Substitutions in a minibinder against molybdopterin synthase sulfur carrier subunit

The target is the molybdopterin synthase sulfur carrier subunit from Actinomycetes.

Target sequence: MTQTPAAAPETTAPQTAPAPTTAPLISVHLFAAAAAELGTAQTQVTGATVQGALENLLEGASDRARQVVERSSLLLNAVSCTDRERELADGDRLDVLPPFAGG

Starting binder sequence: SSRYRRWEIGFTKKDSPESIKEYIRAAARFAAQEGIEEIVLIALDGLSKEIEDEIRSFAKEELKKYGIRAVFEHPR

Predicted starting complex, target first:
Amino acid sequence: MTQTPAAAPETTAPQTAPAPTTAPLISVHLFAAAAAELGTAQTQVTGATVQGALENLLEGASDRARQVVERSSLLLNAVSCTDRERELADGDRLDVLPPFAGG
Amino acid sequence: SSRYRRWEIGFTKKDSPESIKEYIRAAARFAAQEGIEEIVLIALDGLSKEIEDEIRSFAKEELKKYGIRAVFEHPR
Repeated sequence: MTQTPAAAPETTAPQTAPAPTTAPLISVHLFAAAAAELGTAQTQVTGATVQGALENLLEGASDRARQVVERSSLLLNAVSCTDRERELADGDRLDVLPPFAGG
Repeated sequence: SSRYRRWEIGFTKKDSPESIKEYIRAAARFAAQEGIEEIVLIALDGLSKEIEDEIRSFAKEELKKYGIRAVFEHPR
């Protein structure tokens, strides 16, 4: 840090992406078909954005589970959230509210 | 659209009364923020009359806080 502040950004650019080590830990609450397909009503995942957290939630999940969650309405800390690029903070709560698929 | 009309949500006997109530509570918050005026609760299969009555009473009280109408239906 002594006399090369301008050089330091360029020198350190190829560092490992920090996302895996600094991603917020999110509680996810799953309802109805989402809970059934994922086998739990509540879990924790990491994610820097809503979409990132959902992808981590769905890691290894069936195509059916993915479709259910991707069609779901979301609450982020009790506030409706349609922007899945929304940034998350540690301790955030995400509620996954799937639509009824019957007709 | 979902803003004006209604949102349909369904339950089965695999859903505990507590989880159904939490779902209704979450749905009410979402619906209120999206301007949805009616939530249709569909008891798909296997709920006892006692549980249905409990859920119906809870839903009416919860949705009333937001001026949202609760409608109970069964699938055809």

All structures and effects on binding described here come from computation, not experiment.

1. The binder's Glu22, in helix 1, only grazes the target's Phe31 and Arg93. What does Glu22Asn do? Prediction: The variant ranks far lower than the starting design, which remains the running best. No reliable bound arrangement emerges. The faint original contacts hardly explain this, though a negative charge near Arg93 may matter.

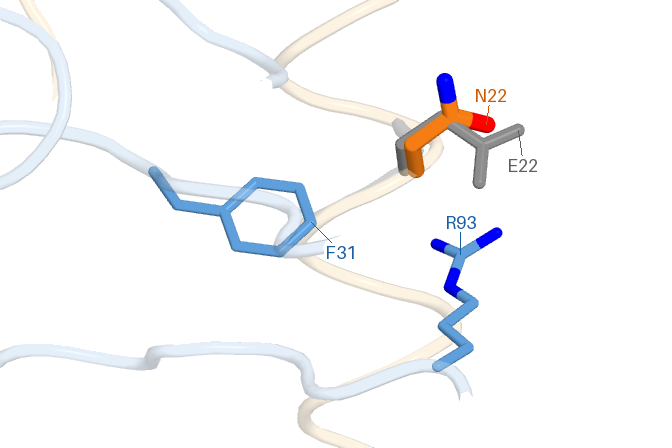
Glu22Asn overlaid on the earlier pose, with the old side chain gray, the new one orange, and target residues Phe31 and Arg93 blue. Throughout, dashed lines are the polar contacts of just the one model drawn; the text goes by what most predictions agree on, which may be fewer bonds.

2. How does Glu22Arg fare, reversing the charge beside the same target residues? Prediction: It is expected to be very damaging, and the binder cannot be placed with confidence. Repulsion from the target's Arg93 is plausible, but neutral asparagine also fares badly, so losing the carboxylate may be the shared cause.

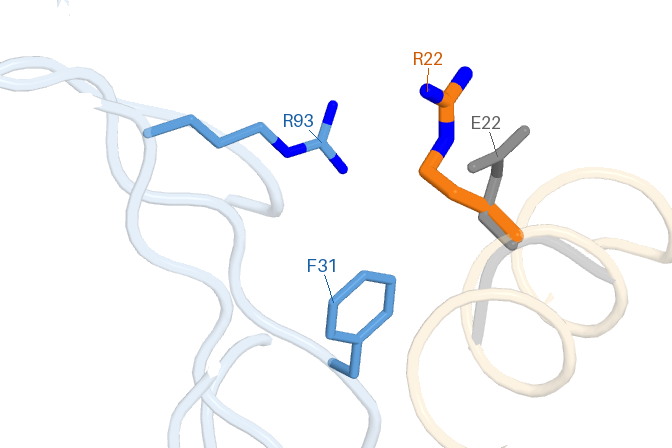
Glu22Arg overlaid on the earlier pose, near target Phe31 and Arg93.

3. The binder's Gln33, in helix 1, hydrogen-bonds to the backbone of target Ala78 and Ser80 and rests against Val79 and Ser80. What follows from Gln33Met? Prediction: Modelled binding is much weaker, with no dependable complex. Methionine is similar in length but lacks the amide, suggesting that this target loop needs a hydrogen-bonding partner.

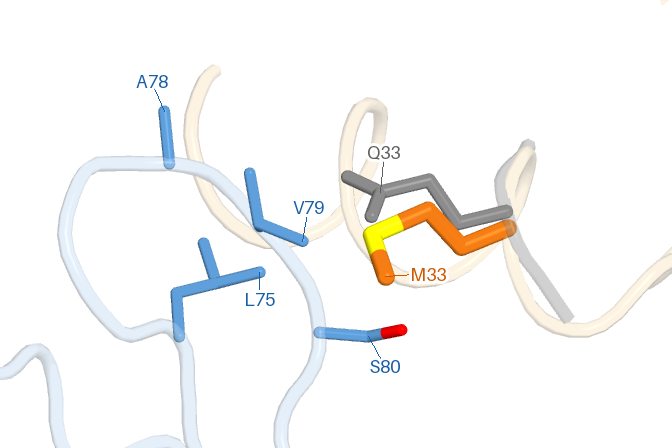
Gln33Met superimposed on the earlier pose, with target Leu75, Ala78, Val79 and Ser80.

4. Phe30, also in the binder's helix 1, lies against target Ser73, Leu75, Ser80 and Leu97. Where does Phe30His rank? Prediction: It ranks far lower, and its placement is uncertain. A smaller, more polar ring probably covers the target's leucines poorly.

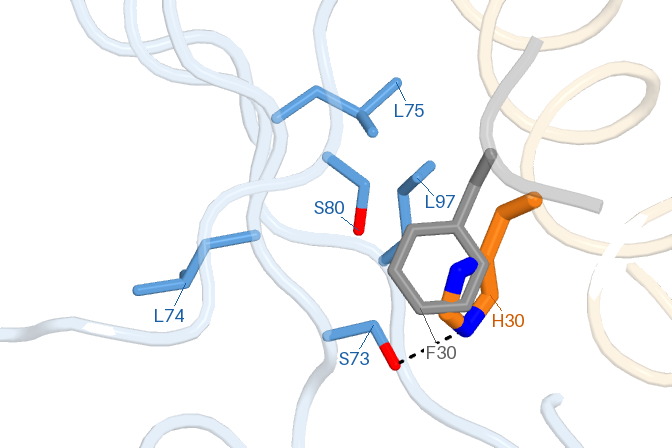
Phe30His among target Ser73, Leu74, Leu75, Ser80 and Leu97.

5. Trp7, in the binder's first strand, contacts target Leu97. What is the effect of Trp7Phe? Prediction: The design ranks higher and becomes the running best. Phe7 still meets Leu97. The smaller ring may fit more comfortably, but the unchanged contact does not explain the gain.

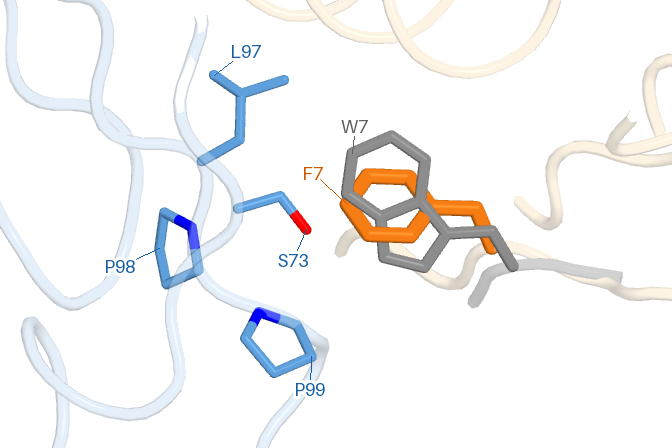
Trp7Phe with target Ser73, Leu97, Pro98 and Pro99.

6. With Phe7 in place, the binder's Glu22 still just brushes target Phe31 and Arg93. How does Glu22Lys compare? Prediction: The substitution is predicted to be strongly deleterious, leaving no credible docking arrangement. Like asparagine and arginine, lysine removes the negative charge near Arg93, which again may be the cause.

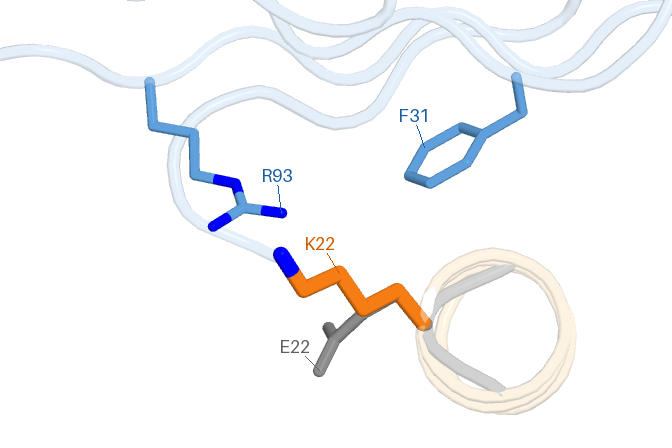
Glu22Lys overlaid on the earlier pose, beside target Phe31 and Arg93.

7. The binder's Ala26, in helix 1, touches target Phe31 and Leu97. What happens with Ala26Val? Prediction: Computed binding is stronger, and Val26 joins Phe7 in the running best. Valine keeps those contacts and also reaches target Asp95. Its extra methyl groups probably fill space over this largely nonpolar patch.

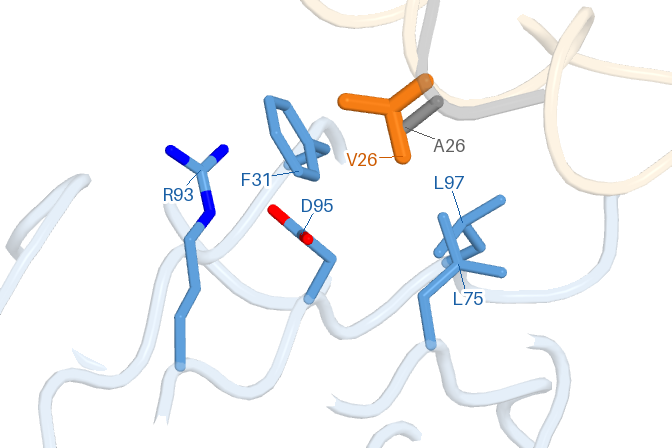
Ala26Val with target Phe31, Leu75, Arg93, Asp95 and Leu97.

8. Tyr23, in the binder's helix 1, sits against target Phe31, Ala32 and Leu97 and hydrogen-bonds to the backbone of Pro98. What does Tyr23Arg do? Prediction: It ranks far below the running best, without a trustworthy bound structure. A flexible, charged chain is probably a poor replacement for a ring among these hydrophobic residues.

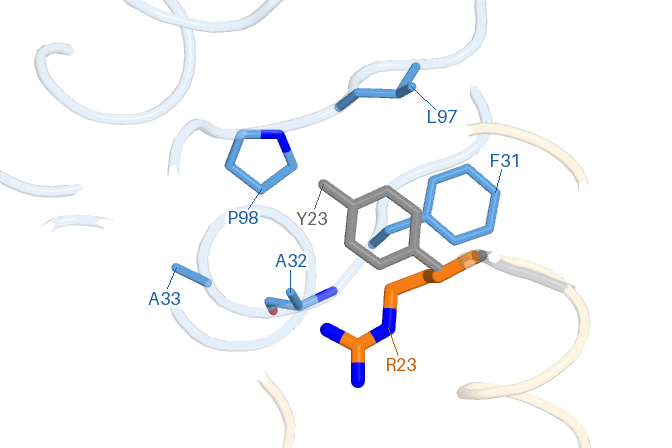
Tyr23Arg superimposed on the earlier pose, with target Phe31, Ala32, Leu97 and Pro98.

9. The binder's Val26 contacts target Phe31, Asp95 and Leu97. How does Val26Asp fare? Prediction: It is predicted to be severely damaging, and the complex becomes uncertain. Aspartate would probably bury a charge where nonpolar alanine and valine both fit, and it may also repel Asp95.

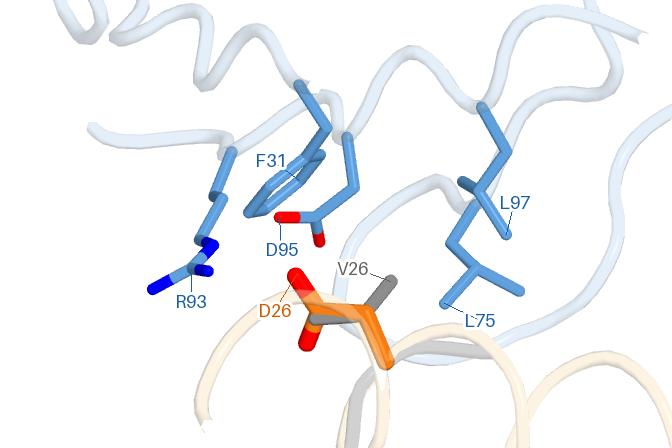
Val26Asp overlaid on the earlier pose, near target Phe31, Asp95 and Leu97.

10. Tyr23Val replaces the binder ring that meets target Phe31, Ala32, Leu97 and Pro98 with a branched aliphatic group. What is the result? Prediction: Expected binding is far weaker, and no convincing placement is found. Hydrophobicity alone seems insufficient: valine lacks the ring's reach and is also less suited to a helix.

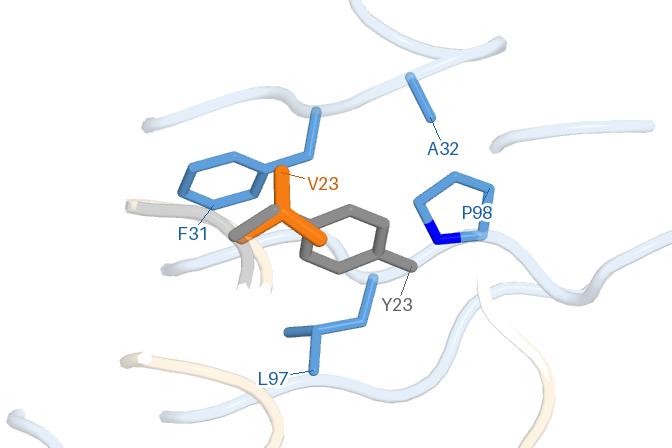
Tyr23Val overlaid on the earlier pose, with target Phe31, Ala32, Leu97 and Pro98.

11. In the running best, Gly10 in strand 1 skims target Ala32 and Phe100. In helix 1, Glu22 now leans on target Phe31 and forms a salt bridge with Arg93, while Glu34 hydrogen-bonds to target Ser80. Where does Gly10Thr/Glu22Asn/Glu34Tyr rank? Prediction: It ranks far lower, with no reliable interface. Glu22Asn could be enough, given step 1, so the effects of the other substitutions remain unknown.

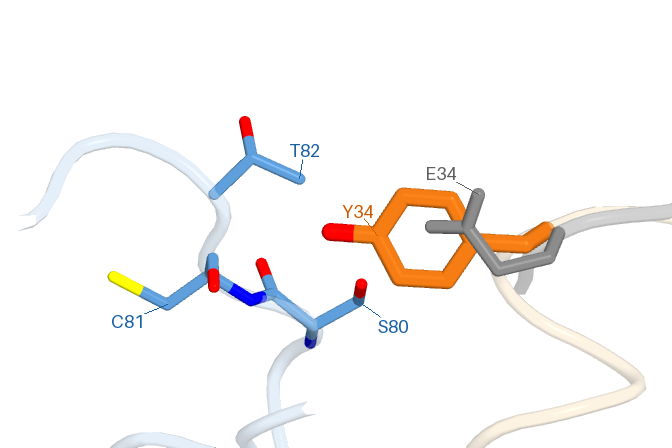
Glu34Tyr superimposed on the earlier pose, with target Ser80, Cys81 and Thr82.

12. The binder's Glu8, in strand 1, touches target Phe100, and its Phe30 covers target Ser73, Leu75, Ser80 and Leu97. Its loop residue Leu44 has no consistent partner. What does Glu8Asp/Phe30Ile/Leu44Phe do? Prediction: The combination is predicted to be highly deleterious, and the binder's position is unresolved. Losing the Phe30 ring is a plausible cause, in line with step 4, but no substitution is isolated here.

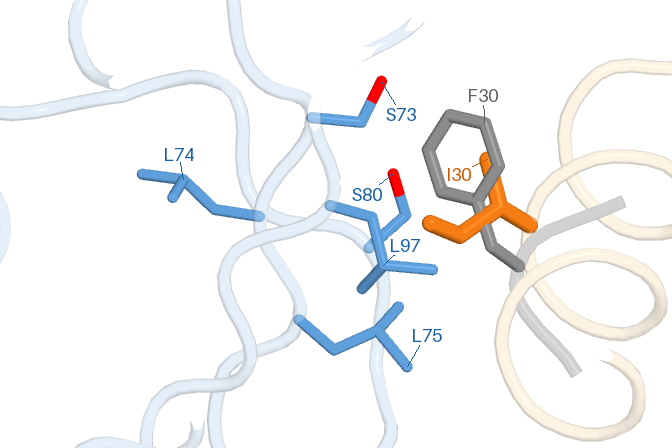
Phe30Ile among target Ser73, Leu74, Leu75, Ser80 and Leu97.

13. The binder's Tyr23 contacts target Phe31, Ala32 and Leu97 and hydrogen-bonds to Pro98. Its Val26 meets target Phe31, Asp95 and Leu97, and its Leu44 still lacks a steady contact. How does Tyr23Phe/Val26Ala/Leu44Glu compare? Prediction: The set is predicted to be advantageous and is carried forward. Phe23 keeps the nonpolar contacts and rests against Pro98 without the hydrogen bond, Ala26 no longer reaches Asp95, and Glu44 lies against target Phe100. The binder's Glu8 trades packing against Phe100 for a backbone-to-backbone hydrogen bond with it, while Glu22 loses its contact with target Phe31 and its salt bridge to Arg93. The binder may seat itself differently, but this step alone cannot credit any one substitution.

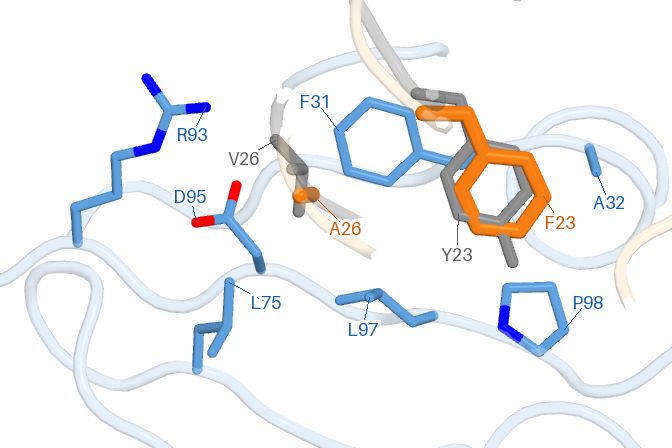
Tyr23Phe and Val26Ala with target Phe31, Ala32, Asp95, Leu97 and Pro98.

14. The binder's Phe23 now nestles against target Phe31, Ala32, Leu97 and Pro98. What follows from Phe23Met? Prediction: Modelled binding is much weaker. Met23 retains only Phe31 and Ala32. The binder's Phe7 also loses target Leu97, and its Ala26 loses target Phe31. A broad, rigid ring probably spans this patch and supports neighboring contacts in a way methionine cannot.

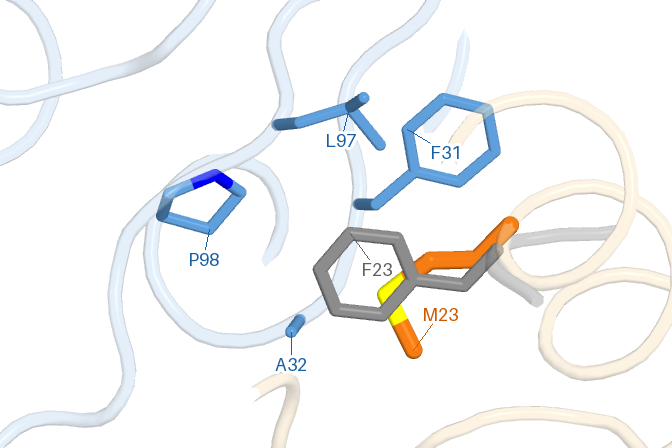
Phe23Met with target Phe31, Ala32, Leu97 and Pro98.

15. Starting from the same Phe23 contacts, what does Phe23Tyr do? Prediction: It ranks lower, so Phe23 stays. Tyrosine touches target Phe31, Ala32 and Leu97 and recovers the hydrogen bond to the Pro98 backbone. This isolates a preference for phenylalanine in this background, perhaps because the bond does not repay the cost of stripping water from the hydroxyl.

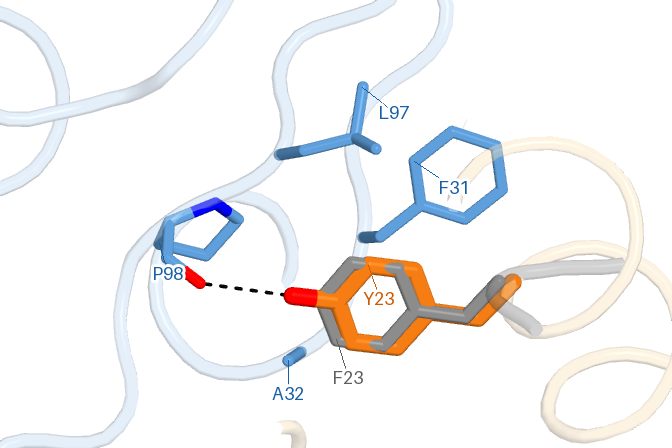
Phe23Tyr beside target Phe31, Ala32, Leu97 and Pro98.

16. Ile42, in the binder's second strand, lies against target Phe100. How does Ile42Arg fare? Prediction: It ranks far lower and is not kept. Arg42 still touches Phe100, while target Leu97 gains contact with the binder's Phe30 and loses it with Phe7. A long, charged side chain may shift the fit, though these contacts do not clearly explain so large a drop.

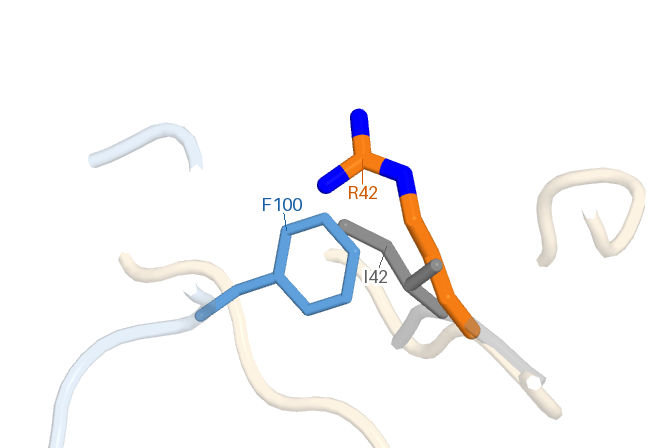
Ile42Arg beside target Phe100.

The best design overall comes from step 13. It carries Trp7Phe/Tyr23Phe/Leu44Glu, has alanine back at position 26, and ranks far higher than the start, with a confidently predicted interface.

Final binder sequence: SSRYRRFEIGFTKKDSPESIKEFIRAAARFAAQEGIEEIVLIAEDGLSKEIEDEIRSFAKEELKKYGIRAVFEHPR

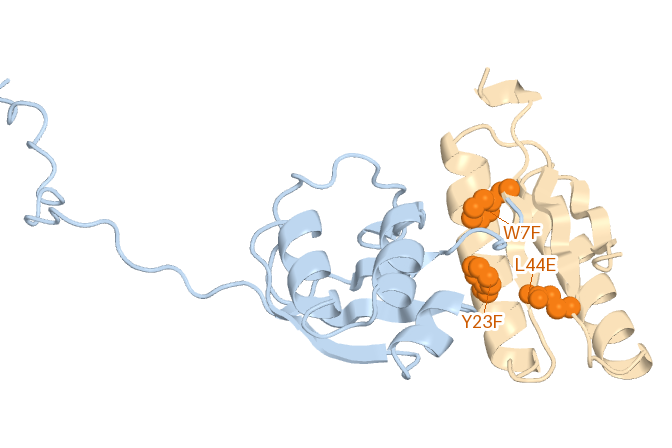
The whole final complex, with the target pale blue, the binder pale orange, and side chains that differ from the start as orange spheres.

The predictions favor a binder that covers the target's Phe31, Leu75 and Leu97 with nonpolar side chains. On the binder, that means an aromatic ring at 23, preferably phenylalanine, along with phenylalanine at 7 and 30 and alanine or valine at 26. Beside this core, the favored design keeps Gln33 and Glu34 for hydrogen bonds to the target loop around Ser80. It meets target Phe100 with the Glu8 backbone, Ile42 and Glu44, although the separate value of Glu44 is untested. Glutamate is also favored at binder position 22, even though its salt bridge comes and goes.

The predictions argue against charged residues at binder positions 23, 26 and 42, nonaromatic residues at 23, histidine at 30, methionine at 33, and asparagine or a positive charge at 22.